Editing a minibinder against the transcriptional regulator YhcF

The starting design is a 64-residue minibinder that lays four strands across the helices and neighbouring loops of YhcF, a DNA-binding regulator of the GntR family from Actinomycetes.

The target sequence: MIITVDPRSYLPPFEQVRDQIRGRVGTGELPVGSRLPPVRRLAADLGVAPNTVARAYRELEREGVLDGRGARGTFVAAPPQQPERTAEPPASGEPGGDVRNSVRDLVRRARDTGMDRAAVLALVSREWDAASVTAGEEHR

The starting binder: SRRLKRGYEEYYDADTYVAIEYEYYEDENGNEDKLVSERAYYYEYNSSTGRYEYVYVFYYYYDQ

Co-folded model of the target and the binder:
Amino acid sequence: MIITVDPRSYLPPFEQVRDQIRGRVGTGELPVGSRLPPVRRLAADLGVAPNTVARAYRELEREGVLDGRGARGTFVAAPPQQPERTAEPPASGEPGGDVRNSVRDLVRRARDTGMDRAAVLALVSREWDAASVTAGEEHR
Amino acid sequence: SRRLKRGYEEYYDADTYVAIEYEYYEDENGNEDKLVSERAYYYEYNSSTGRYEYVYVFYYYYDQ
Repeated sequence: MIITVDPRSYLPPFEQVRDQIRGRVGTGELPVGSRLPPVRRLAADLGVAPNTVARAYRELEREGVLDGRGARGTFVAAPPQQPERTAEPPASGEPGGDVRNSVRDLVRRARDTGMDRAAVLALVSREWDAASVTAGEEHR
Repeated sequence: SRRLKRGYEEYYDADTYVAIEYEYYEDENGNEDKLVSERAYYYEYNSSTGRYEYVYVFYYYYDQ
């Protein structure tokens, strides 16, 4: 299993590990019944702290993607539900492409928690205003 | 003849703690060769109690 952690990403390492495992289960690259590596071993292979891997495995277990079998280990339980489709991928080379990806992730997570469009927009506005005050700028 | 060795490691950050016990055999050069078992005890920080609280243990056993 090849997973890469980008330390320069704004996504925490445990989210990168979690999301990549979830994706490989969803595509069938990690088939149902596959046995995941021990926490310490995978952490060493990825160059991350073992608690990063443990957190990722635990979140996937809570989601039903992985299944703990006690002394036998941790196994792929079932593919995750197909996530909501994005309308289209961002065009290659667009200005702010990395920012667009961040916004897509924010919207997906917010919708998963039950926030509607108005609530998401209000949150973004508040964070913009907070960052402007911190940077000595005033929104609006 | 091969001898069973034991290892122990702890890792912390602001949100999580893990304690890992593991057993292995050494190769002829004294390096870790074959993992026999691992237990990773996982905790999450609870800001309401100010403590890391036990959540789950990840077991892994070879050849059993």

Structures and outcomes here are computed, not measured, with each effect judged by comparing predicted interfaces.

The binder's E9, I20, Y22, E32 and E38 gather around the target's R40. Nearby, binder Y42 and F58 lie against the target helix carrying A54 and R58, while the end of the fourth strand reaches the target's R35 and A71. Each variant is made from the running best, initially this design, and compared with it.

What does E32W do? It leaves the design far less likely to bind, by the model. E32, in a binder loop, forms a salt bridge with the target's R40. Tryptophan cannot supply that negative charge, which may be why the model no longer places the binder with confidence.

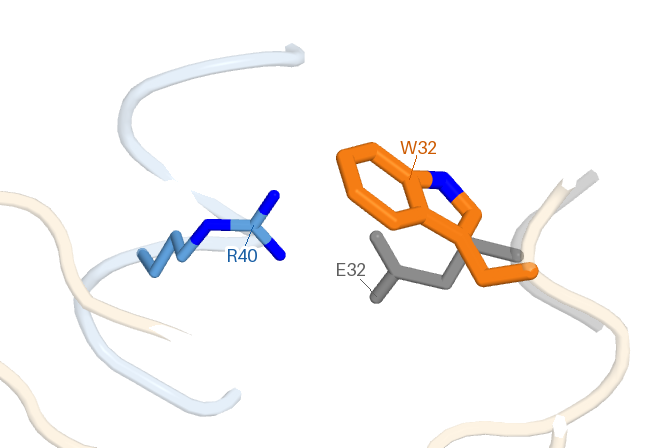
E32W laid onto the earlier pose near target R40, with the old side chain gray, the new one orange and the target blue. In every panel, a dashed line is a polar contact in that particular model; the text counts only contacts that most of the models share.

What about E38L together with Y61F? The model rates this pair far less likely to bind. On the binder's third strand, E38 rests against target P38 and R40 and hydrogen bonds to the backbone of V39 and R40. Binder Y61 touches target A71 and bonds to R35 through its own backbone. Phenylalanine could keep that bond, whereas leucine cannot replace glutamate's, so E38L is the likelier culprit. With paired edits and no reliable pose, that remains an inference.

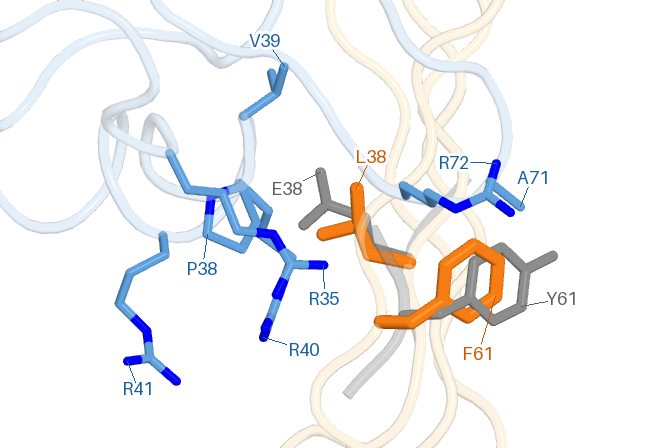
E38L and Y61F laid onto the earlier pose, with target R35, P38, V39, R40 and A71.

How does E38K fare? Binding becomes far less likely in the prediction, and no dependable pose emerges. Lysine cannot accept hydrogen bonds from the target backbone as glutamate does, and it would bring positive charge close to the target's R40.

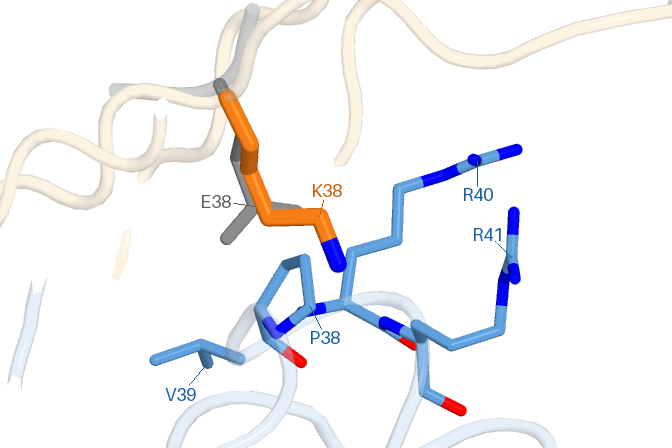
E38K laid onto the earlier pose beside target P38, V39, R40 and R41.

What happens with Y12Q and Y61D? This variant is more likely to bind, by the model, and becomes the running best. Binder position 12, on the first strand, only grazes target N51 before and after. D61 keeps the contacts with target R35 and A71 and adds a hydrogen bond between its backbone and that of A71. That may secure the end of the fourth strand, though neither edit is tested alone.

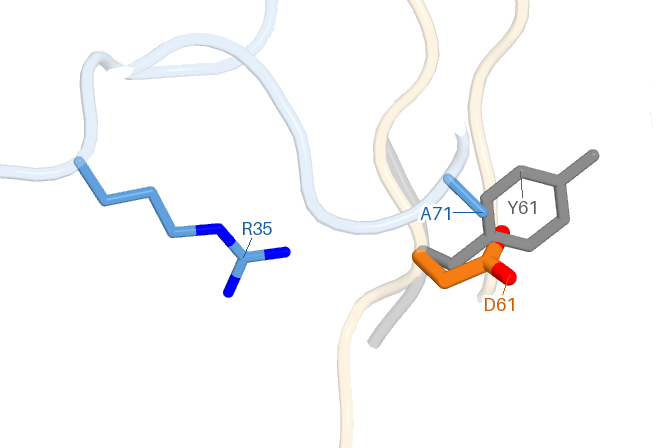
Y61D near target R35 and A71, with the old binder laid onto the new pose.

Where do E21V and E32R lead? To a design predicted to be far less likely to bind, with no trustworthy pose. Binder E21, on the second strand, has no stable target contact, but E32R replaces a salt bridge partner of target R40 with a like charge. Repulsion is a plausible cause, although E21V may contribute.

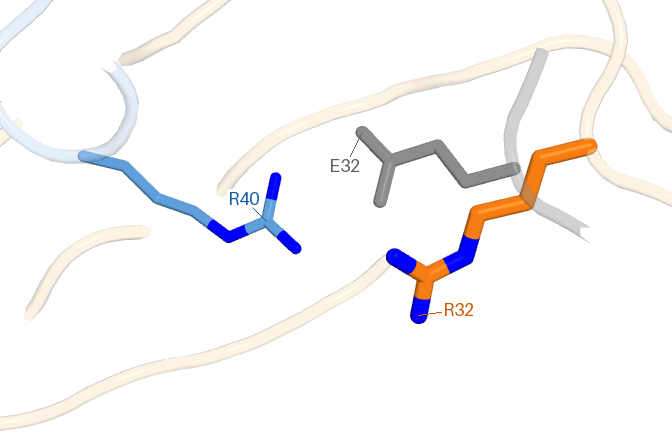
E32R laid onto the earlier pose beside target R40.

And E38L by itself? By the model, it is far less likely to bind, and its placement is uncertain. Leucine alone is therefore enough to do the damage in this background. Like lysine, it lacks the carboxylate that bonds to the backbone of target V39 and R40, which suggests those bonds anchor the binder.

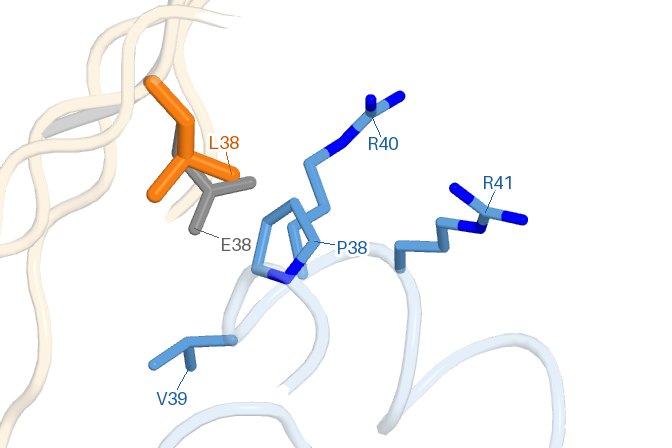
E38L laid onto the earlier pose, with target P38 through R41.

What comes of Y42R? The model finds binding far less likely and cannot settle on a pose. Y42, on the binder's third strand, lies against target A54, R55 and R58. An aromatic ring can pack along arginine side chains without a charge penalty, while another arginine would probably be repelled.

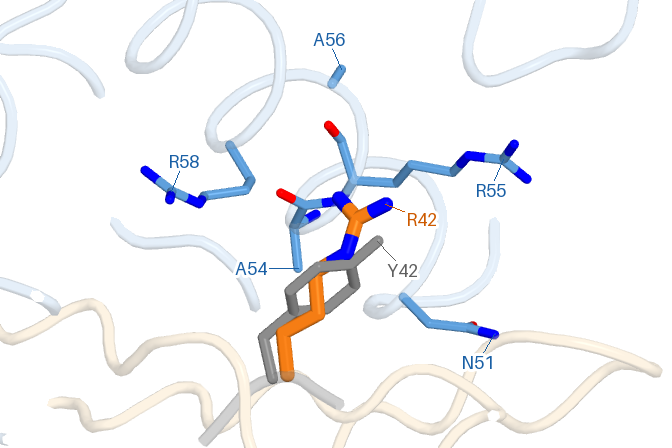
Y42R laid onto the earlier pose near target A54, R55 and R58.

How does the design respond to L35D? It is more likely to bind, according to the model, and the edit is carried forward. In the previous running best, this third-strand leucine only brushes target P38, and aspartate makes no lasting contact. Elsewhere, the backbones of binder Y11 and T16 gain hydrogen bonds to target N51 as binder D13 loses its own, and binder Y62 settles against target P38. Extra negative charge may suit this arginine-rich surface, but no direct contact explains the gain.

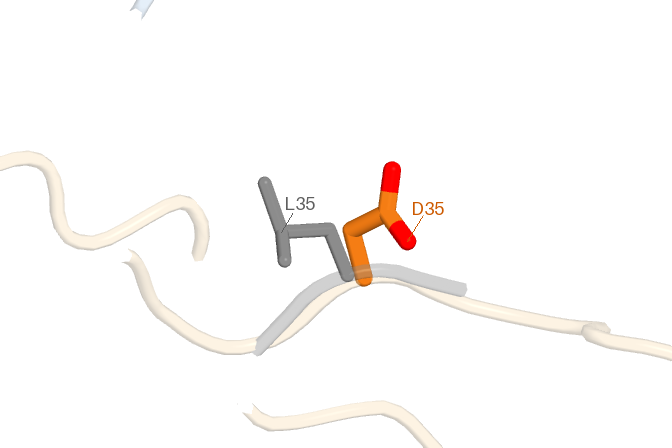
L35D with the old binder laid onto the new pose and no target residue close enough to draw.

What does F58W change? Predicted binding becomes far less likely. F58, on the binder's fourth strand, nestles among target V39, A54, Y57 and R58. Tryptophan keeps V39 and Y57 but trades A54 and R58 for G68, and the pose shifts. Binder Y22 loses its hydrogen bond to target R40, and binder Y56 parts from target E61, though binder D35 gains a salt bridge with target R41. The larger ring seems too bulky for the original seat.

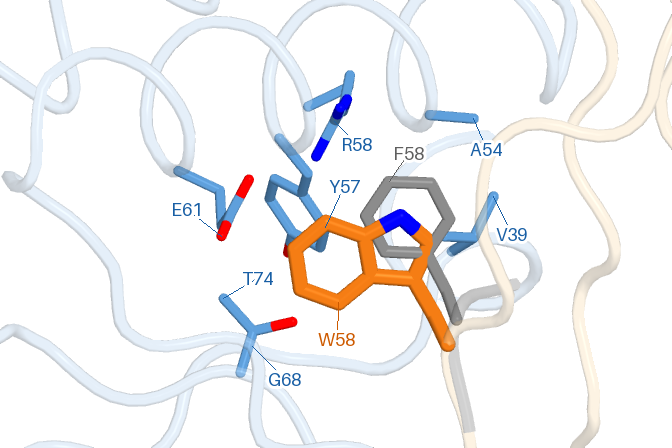
F58W among target V39, A54, Y57, R58 and G68.

What if D35L is combined with Y60F? The result is far less likely to bind, by the model. Binder position 35 has no steady contact either way, but restoring leucine comes with a reversal of the earlier hydrogen bond changes at target N51. On the fourth strand, F60 loses tyrosine's hydrogen bond and packing with target R35, keeps P38, and picks up P37, G73 and T74. The salt bridge from binder E44 to target R62 also goes. The lost charge and the lost hydroxyl could both matter.

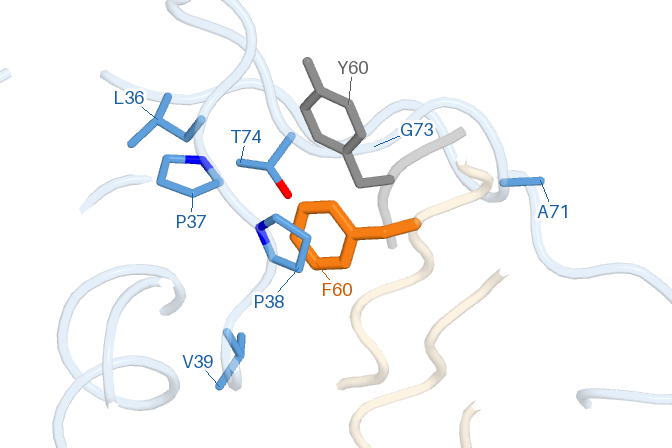
Y60F with target P37, P38, G73 and T74.

Does E53L matter? It makes the design less likely to bind in the model. Neither side chain at this fourth-strand position holds a target contact, and binder D35 even gains a salt bridge with target R41. The contacts do not explain the decline, though reduced negative charge might.

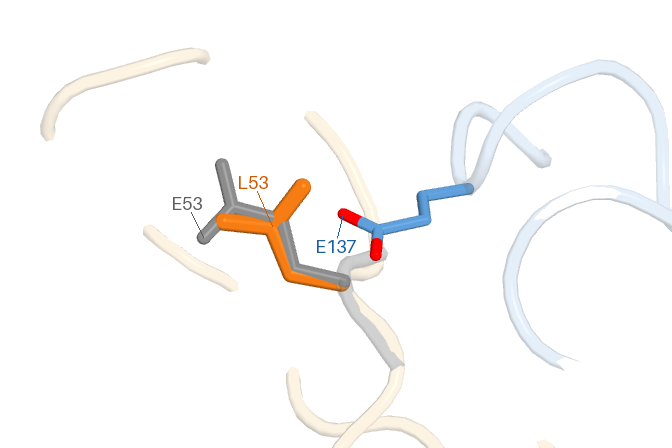
E53L and target E137, with the old binder laid onto the new pose.

How do R51V and F58Y work out? The model judges the variant far less likely to bind. Binder position 51, on the fourth strand, makes no steady contact before or after. Y58 still sits against target V39, A54 and Y57, and it forms hydrogen bonds to E61 and the backbone of R58. However, both it and binder Y56 stop packing against target R58, and Y56 loses its hydrogen bond to target E61. As with tryptophan, a larger side chain may disturb a close fit, but R51V cannot be ruled out.

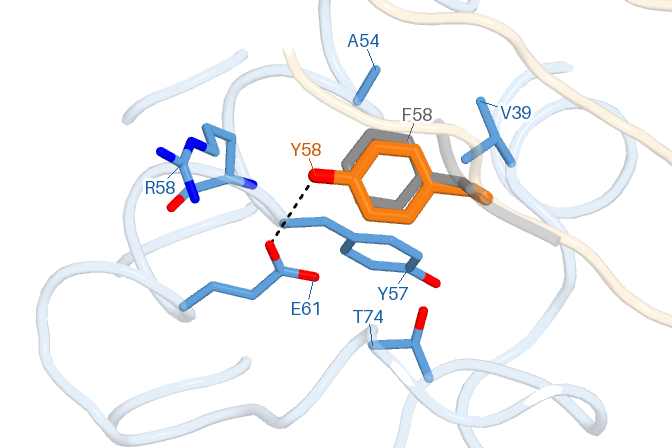
F58Y among target V39, A54, Y57, R58 and E61.

What is the effect of Y56S? The design is about as likely to bind as before, by the model, and the running best keeps tyrosine. Y56, on the binder's fourth strand, leans on target R58 and E61 and hydrogen bonds to E61, whereas serine just skims R58. Those contacts apparently add little overall.

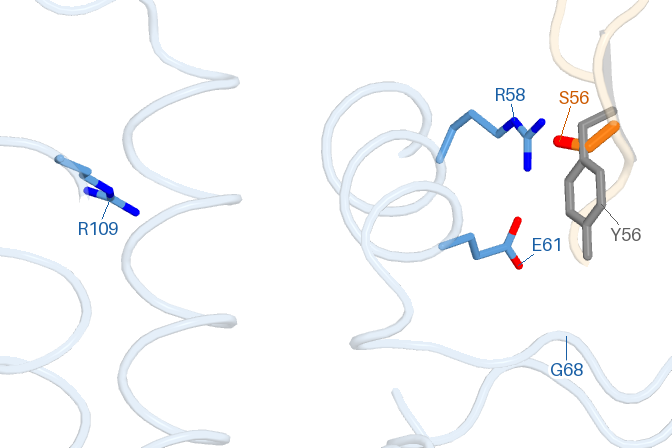
Y56S with target R58, E61, G68 and R109.

What about R51K with Y54L? Together they make binding far less likely in the prediction, leaving no reliable pose. Neither fourth-strand residue has a stable target contact in the running best, so the contacts offer no explanation. An effect on the binder's own fold is possible.

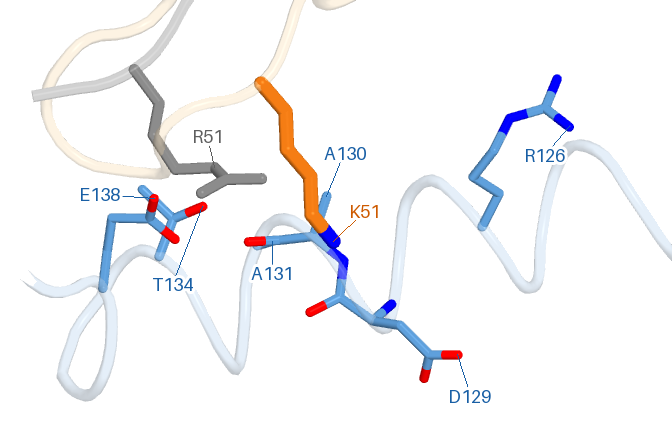
R51K laid onto the earlier pose, with target R126, D129, T134 and E138.

What does V57T bring? The model makes this variant more likely to bind, so it becomes the running best. Threonine is a polar counterpart of valine that also suits strands, and neither holds a target contact from this fourth-strand position. Further along, binder Q64 now rests on target R72, while binder Y59 loses touch with target A71. The benefit appears indirect, and its cause is unclear.

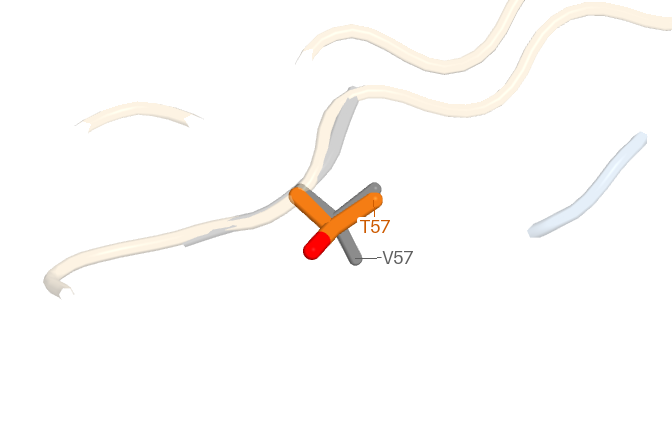
V57T, with no target residue close enough to draw.

How does Y56S behave with T57 beside it? The modelled likelihood of binding is essentially unchanged, and tyrosine stays. Serine gives up the packing against target R58 and E61 for a glancing touch on R58. Binder Y59 regains target A71 and binder Y60 reaches target P37, which may offset the loss.

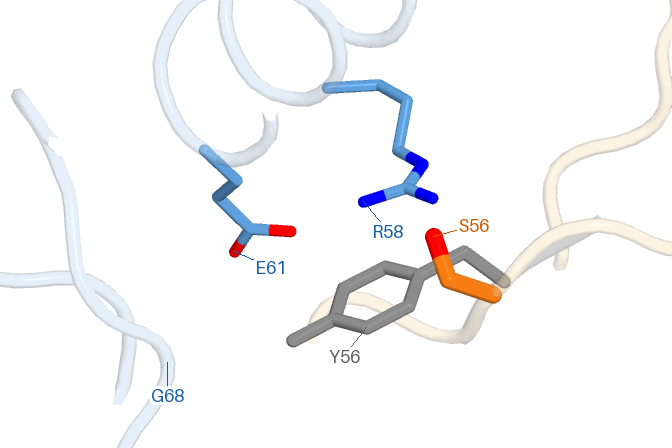
Y56S with target R58, E61 and G68.

The overall best design carries Y12Q, L35D, V57T and Y61D. By the model it is far more likely to bind than the start, and its interface is predicted with confidence.

Its sequence: SRRLKRGYEEYQDADTYVAIEYEYYEDENGNEDKDVSERAYYYEYNSSTGRYEYVYTFYYDYDQ

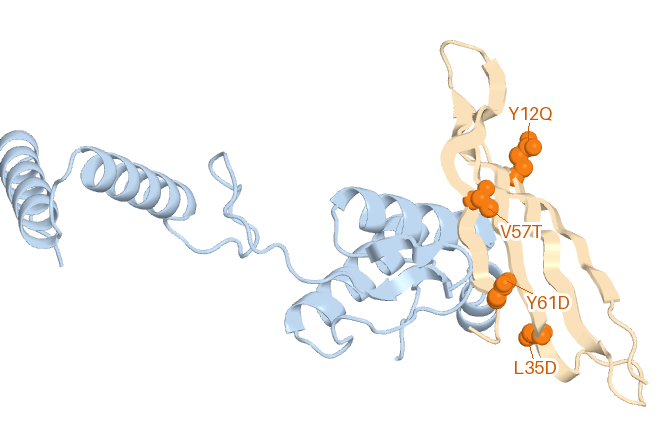
The whole final complex, with the target pale blue, the binder pale orange and the side chains that differ from the start as orange spheres.

For this target, the predictions favor acids and well-fitted aromatic rings against an arginine-rich surface. They favor glutamate at binder position 38, bonding to the backbone of target V39 and R40, and at position 32, pairing with target R40. Against the target's A54 and R58 they favor binder Y42 and F58. Binder Y60 also looks worth keeping, though it is only changed alongside another edit, while position 56 tolerates serine.

Around that core, the model prefers binder D35, T57 and the combination of Q12 and D61, whose gains seem to come through backbone bonds and small shifts elsewhere. It disfavors removing the acids around target R40, placing positive charge against the target's arginines, and enlarging the ring at binder position 58.